# Substitutions in a minibinder against a bacterial rhodanese domain-containing protein

The target was a bacterial rhodanese domain-containing protein.

Target sequence: MEFEITVIEAFERMQKSEELQLLDLRPAQDFQKKSIPGFVNLPMSELSAELGQLGGKKTTLLLCEDGSKSHQARVLLEACGYPSLVIRGGMKDWEGIIEPALGDI

Starting minibinder sequence: GLRRILRKMRAVVNAEEAPNERSLDEFMRNFAEFVREFKRRRRRARGEGERRELERLHRMAVDFFGEFMKRYEEAEREEEERRERGELHNQ

All structures and effects on binding described here were computed by a prediction model, not measured in the laboratory.

## Trial 1

K39I/F65Y/M69L/E73D altered four interface residues of the binder. K39 had formed a salt bridge with target E78, F65 and M69 had packed against target M44 and Q72, F65 had also reached target L76, and E73 had rested on target S45. The variant was a far poorer predicted binder than the starting design. No reliable pose emerged. Losing a charge pair while reshaping a hydrophobic patch may have been responsible, but the effects could not be separated.

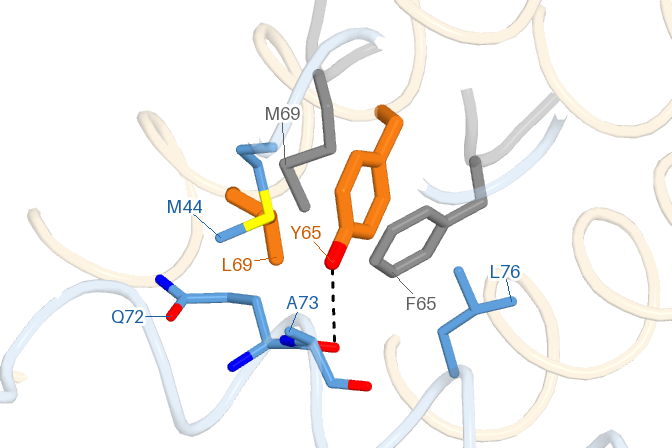
F65Y and M69L beside target M44, Q72, A73 and L76, with old side chains in gray, new ones in orange and target residues in blue. Here and below, any dashes link polar atoms that lie close in one sampled model; the discussion ignores those that don't recur across predictions.

## Trial 2

V35L/E73H replaced the binder's contacts with target A79 (V35, helix 2) and S45 (E73, helix 3). The result was a much poorer predicted binder, with no dependable placement on the target. The longer leucine may have crowded A79, or histidine may have been a poor replacement for a carboxylate beside S45.

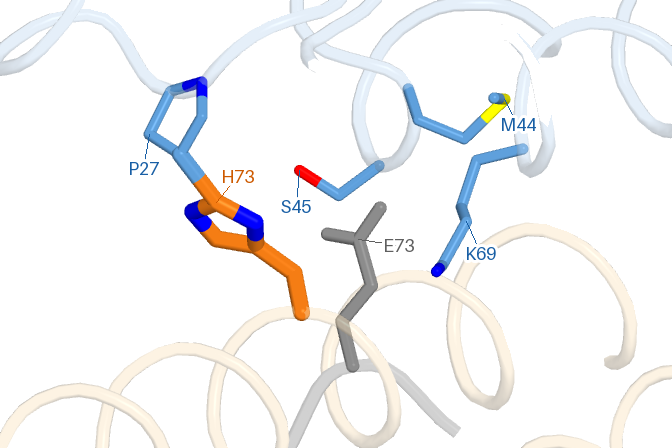
E73H with target P27, M44, S45 and K69.

## Trial 3

R41K/E67R/E84R/N90H changed binder residues in helices 2 and 3 that had no persistent target contact. The variant was neither a better nor a poorer predicted binder, and the starting design remained the current lead. The new side chains also stayed clear of the target, which probably explained why even charge reversals were tolerated.

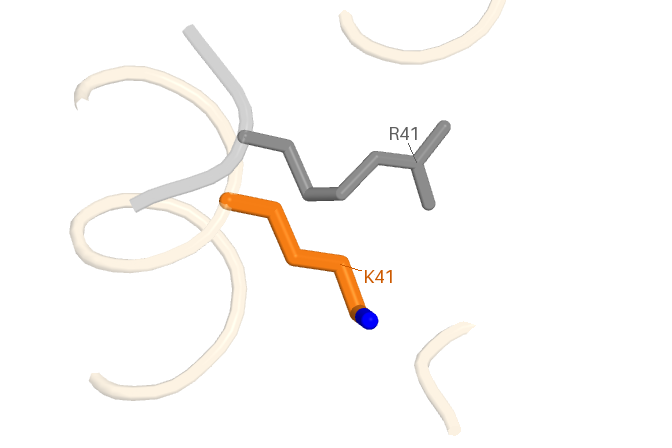
R41K, with no target residue near enough to draw.

## Trial 4

L24V/M28T shortened two side chains in binder helix 2. L24 had grazed target Q72, and M28 had packed against Q72 and V75. This pair made a far poorer predicted binder, whose position on the target was uncertain. The short, polar threonine plausibly could not cover the surface that methionine had, although L24V may have contributed.

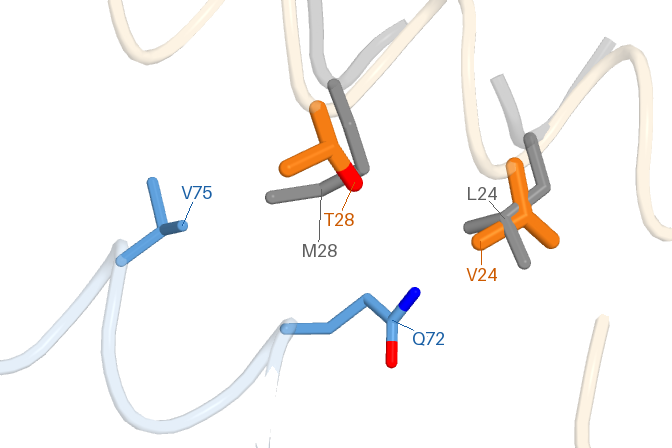
M28T and L24V with target Q72 and V75.

## Trial 5

In F31W/K39R/M69F/E76A, binder F31 had lain against target V75, L76 and A79, and M69 against target M44 and Q72. Binder K39 and E76 had formed salt bridges with target E78 and K69, respectively. Compared with the current lead, this was a much poorer predicted binder. It could not be placed with confidence, perhaps because bulkier rings overfilled the interface while alanine removed a charge pair.

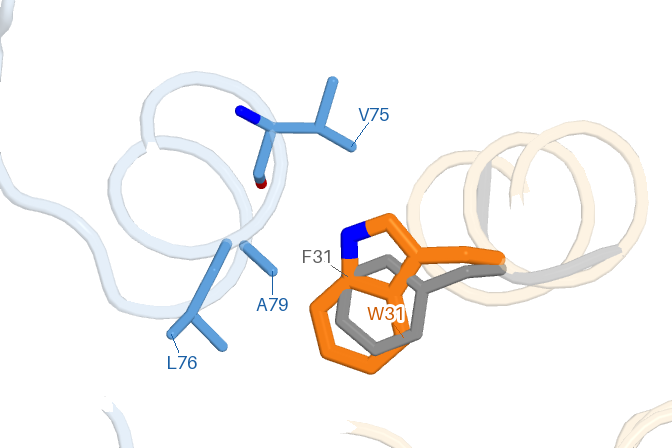
F31W, overlaid on the earlier design's pose, with target V75, L76 and A79.

## Trial 6

A32S added a hydroxyl group in binder helix 2, where alanine had made no steady target contact. The variant was a better predicted binder and became the current lead. S32 brushed target V75, but so light a contact hardly explained the gain. A small adjustment in how the helices sat on the target was one possibility.

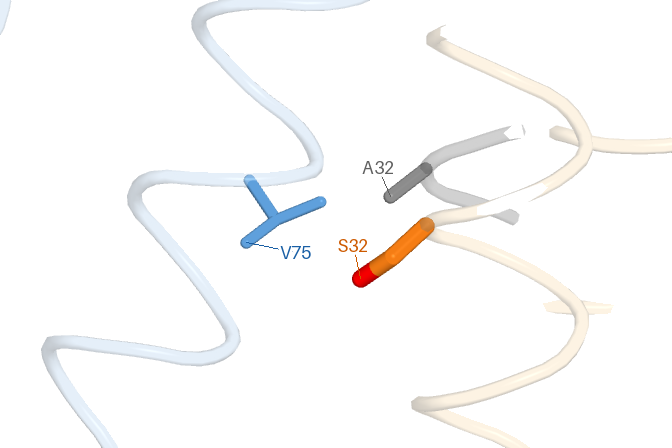
A32S with target V75.

## Trial 7

E76L/R77L placed two leucines in binder helix 3. E76 had paired with target K69, while R77 had no lasting contact. A far poorer predicted binder resulted. Binder L76 only skimmed K69, and L77 stayed off the target. The lost salt bridge was the likeliest cause, since leucine cannot balance a lysine's charge, though R77L was not tested separately.

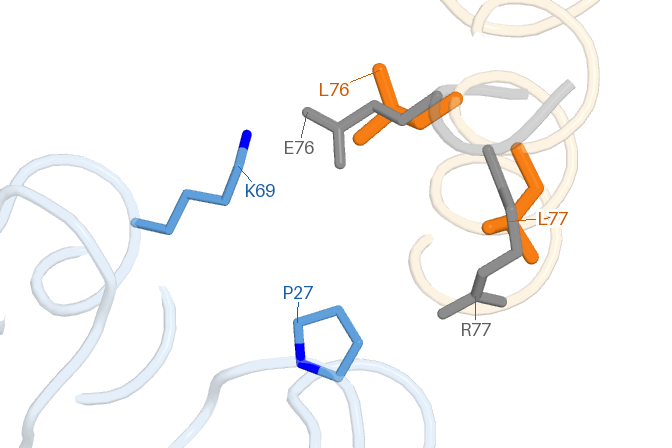
E76L and R77L with target P27 and K69.

## Trial 8

E48R reversed a charge in binder helix 3, at a residue with no regular target contact. The variant was about as good a predicted binder as the current lead and was not retained. Arginine made no steady contact either, suggesting that charge here mattered little.

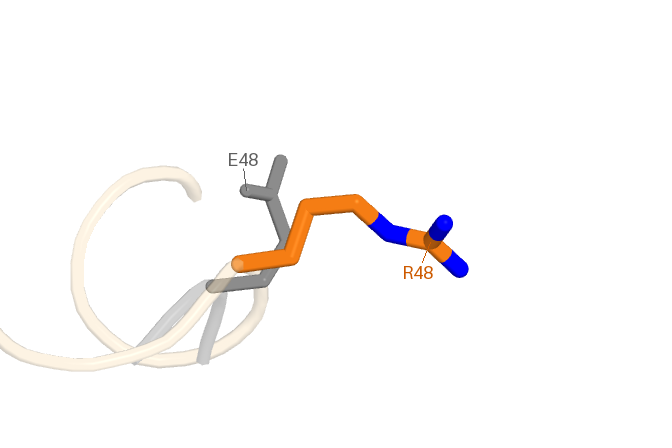
E48R, with no target residue in drawing range.

## Trial 9

The binder next received M28L/F65D/K70P/E73Q. In the current lead, M28 had packed on target Q72 and V75, and F65 on target M44 and L76. K70 and E73 had both touched target S45, with E73 hydrogen bonding to it, including to its backbone. The combination was a far poorer predicted binder and lacked a credible pose. Aspartate would put a charge against a hydrophobic surface, and proline tends to disrupt helices, so either could have sufficed.

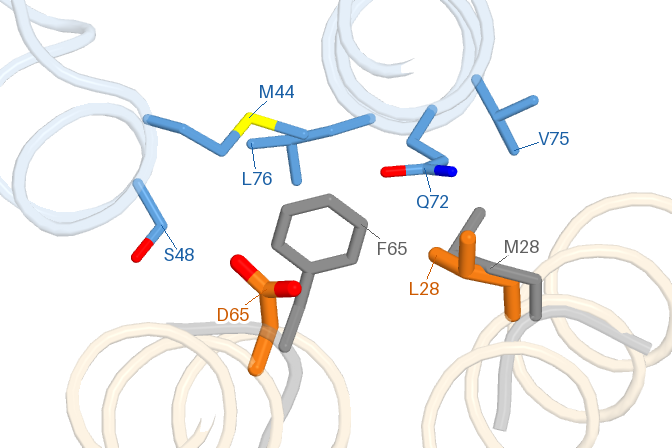
F65D and M28L, overlaid on the earlier design's pose, with target M44, S48, Q72, V75 and L76.

## Trial 10

E16P/E21Q removed acidic side chains from a binder loop and from helix 2, neither in steady contact with the target. As a predicted binder, the variant was essentially unchanged, and the current lead was kept. Both new residues remained off the interface. Binder E73 gained a salt bridge with target K69, without evident benefit.

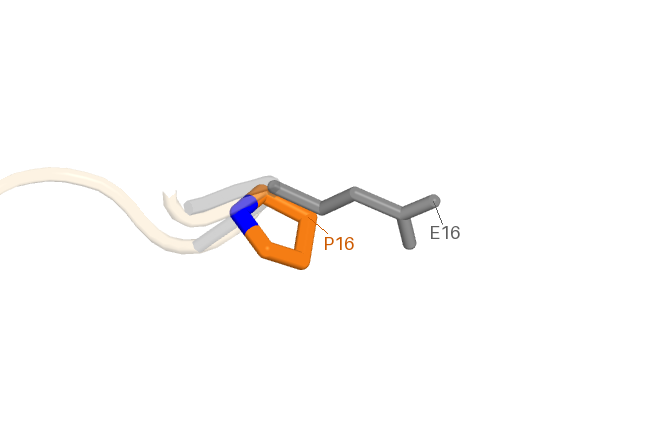
E16P, with no target residue close enough to show.

## Trial 11

M69A/E73M changed binder M69, which had packed on target M44, and E73, which had hydrogen bonded to target S45. This gave a much poorer predicted binder with no well-defined binding position. Alanine probably left M44 less covered, while methionine could not reproduce the carboxylate's polar interactions.

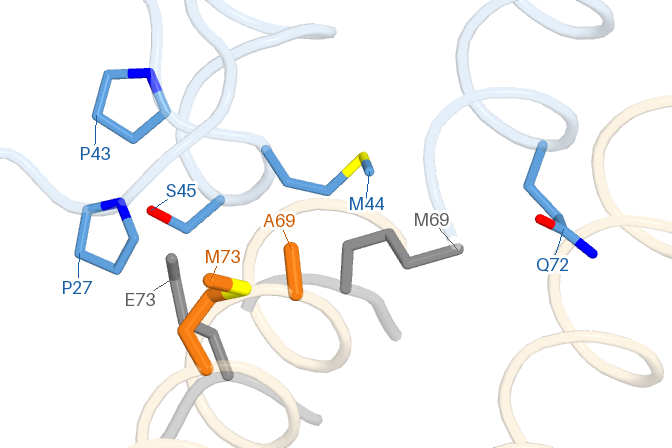
E73M and M69A with target P27, P43, M44, S45 and Q72.

## Trial 12

F31L/G66A/E73D/R77Y spanned binder helices 2 and 3. F31 had packed on target V75, L76 and A79, G66 had lightly touched target S45 and S48, and E73 had hydrogen bonded to S45. R77 had no stable contact. The variant was a far poorer predicted binder, and its pose was unresolved. Loss of the aromatic ring or an added methyl group at position 66 may have spoiled the fit, but neither was isolated.

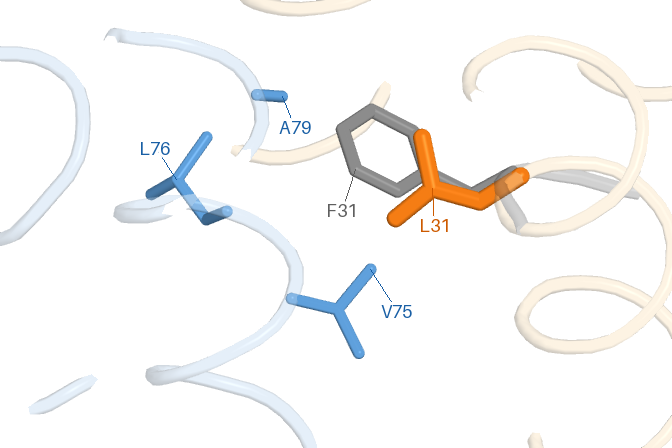
F31L, overlaid on the earlier design's pose, with target V75, L76 and A79.

## Trial 13

G66T introduced a branched side chain in binder helix 3, where glycine had just reached target S45 and S48. This substitution alone produced a far poorer predicted binder. T66 did form a hydrogen bond with S48, but its bulk probably kept the helix from approaching closely, a cost that the bond did not offset.

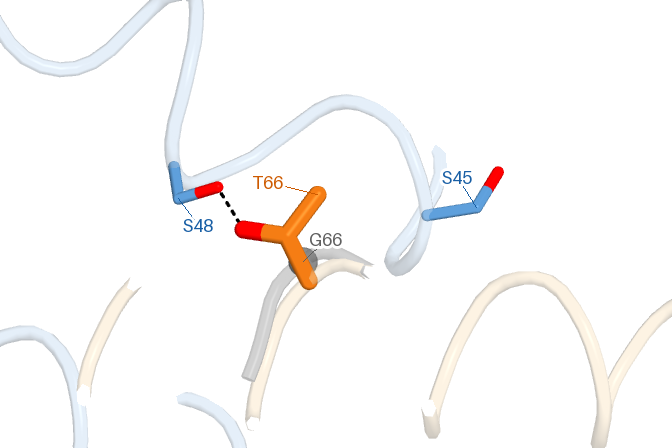
G66T with target S45 and S48.

## Trial 14

F65Q/E76D altered the binder's aromatic contact with target M44 and L76 and its salt bridge with target K69. The variant was a much poorer predicted binder than the current lead, and no trustworthy pose was found. Glutamine likely suited the hydrophobic patch less well than phenylalanine, and the shorter aspartate may have struggled to reach K69.

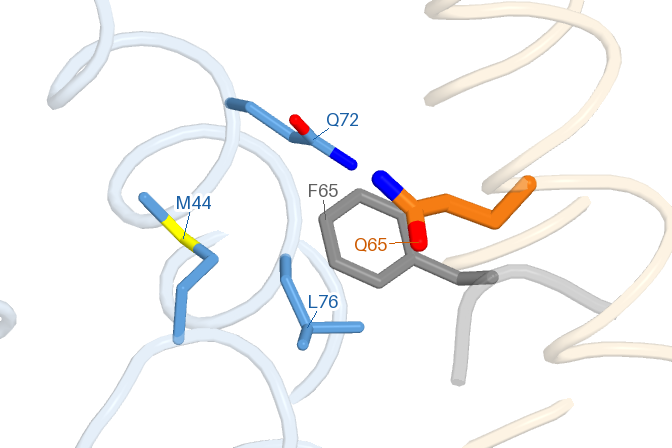
F65Q with target M44, Q72 and L76.

## Trial 15

L24T/Y72V/E73D/E80A changed binder L24, which had packed on target Q72, and E73, which had hydrogen bonded to target S45. Binder Y72 and E80 had no consistent contacts. This variant was a far better predicted binder and became the current lead, with A32S retained.

T24 only grazed Q72, D73 packed on S45 without the hydrogen bonds, and binder V72 and A80 remained off the target. These contacts did not explain the gain, and no single substitution could be credited. E73D had also appeared in trials 1 and 12, so the accompanying substitutions probably accounted for those losses.

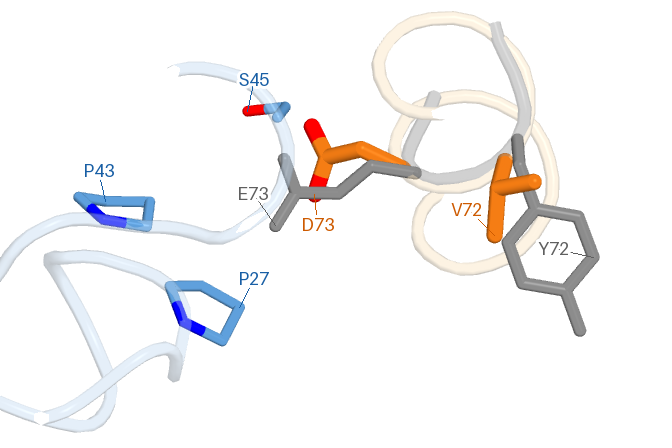
E73D and Y72V with target P27, P43 and S45.

## Trial 16

R51Q/H58L changed two residues in binder helix 3. R51 had no steady contact, whereas H58 had hydrogen bonded to the backbone of target A79 and packed on target C80. The pair yielded a better predicted binder, which became the current lead. Q51 stayed off the target and L58 only brushed A79, but binder V62 and G66 gained backbone hydrogen bonds with target S48. The helix may have settled closer to S48, although the contribution of each substitution was unknown.

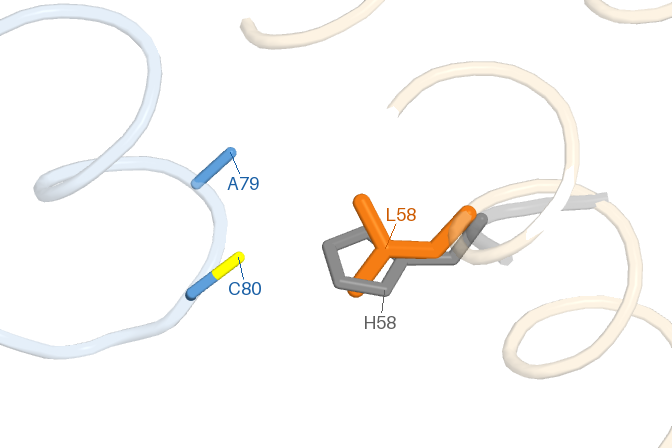
H58L with target A79 and C80.

## Final design and what the predictions favored

The best design carried L24T/A32S/R51Q/H58L/Y72V/E73D/E80A. It was a far better predicted binder than the starting design, with a confidently modelled interface.

Final sequence: GLRRILRKMRAVVNAEEAPNERSTDEFMRNFSEFVREFKRRRRRARGEGEQRELERLLRMAVDFFGEFMKRVDEAEREEAERRERGELHNQ

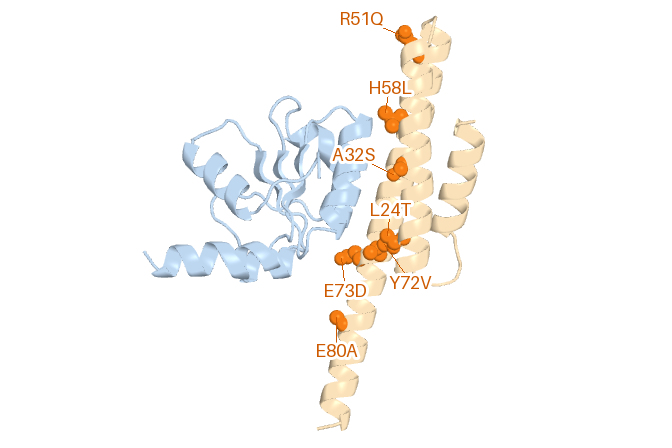
The final complex, with the target in pale blue, the binder in pale orange and side chains that differ from the start as orange spheres.

The predictions favored a hydrophobic center against the target's helices. In binder helix 2, M28 covered target Q72 and V75, F31 covered target V75 and L76, and the compact V35 met target A79. In helix 3, V62 and F65 packed on target L76, while F65 and M69 covered target M44 and Q72. Every variant that altered M28, F31, V35, F65 or M69 was a far poorer predicted binder, although each carried several substitutions.

Around this center, the predictions favored complementary charges, with binder K39 facing target E78 and binder E76 facing target K69. They also favored glycine at binder position 66, which apparently let the backbone approach target S48. Binder K70 and D73 rested on target S45, and aspartate was the only replacement for E73 found in an improved design. The side-chain hydrogen bonds of binder E73 and H58 were dispensable, and several positions away from the interface tolerated changes in charge.

On this predicted evidence, the changes to avoid were resizing the central hydrophobic residues or making them polar, removing either salt bridge, placing proline within the contacting stretch of helix 3, and adding bulk at position 66, even to gain a hydrogen bond.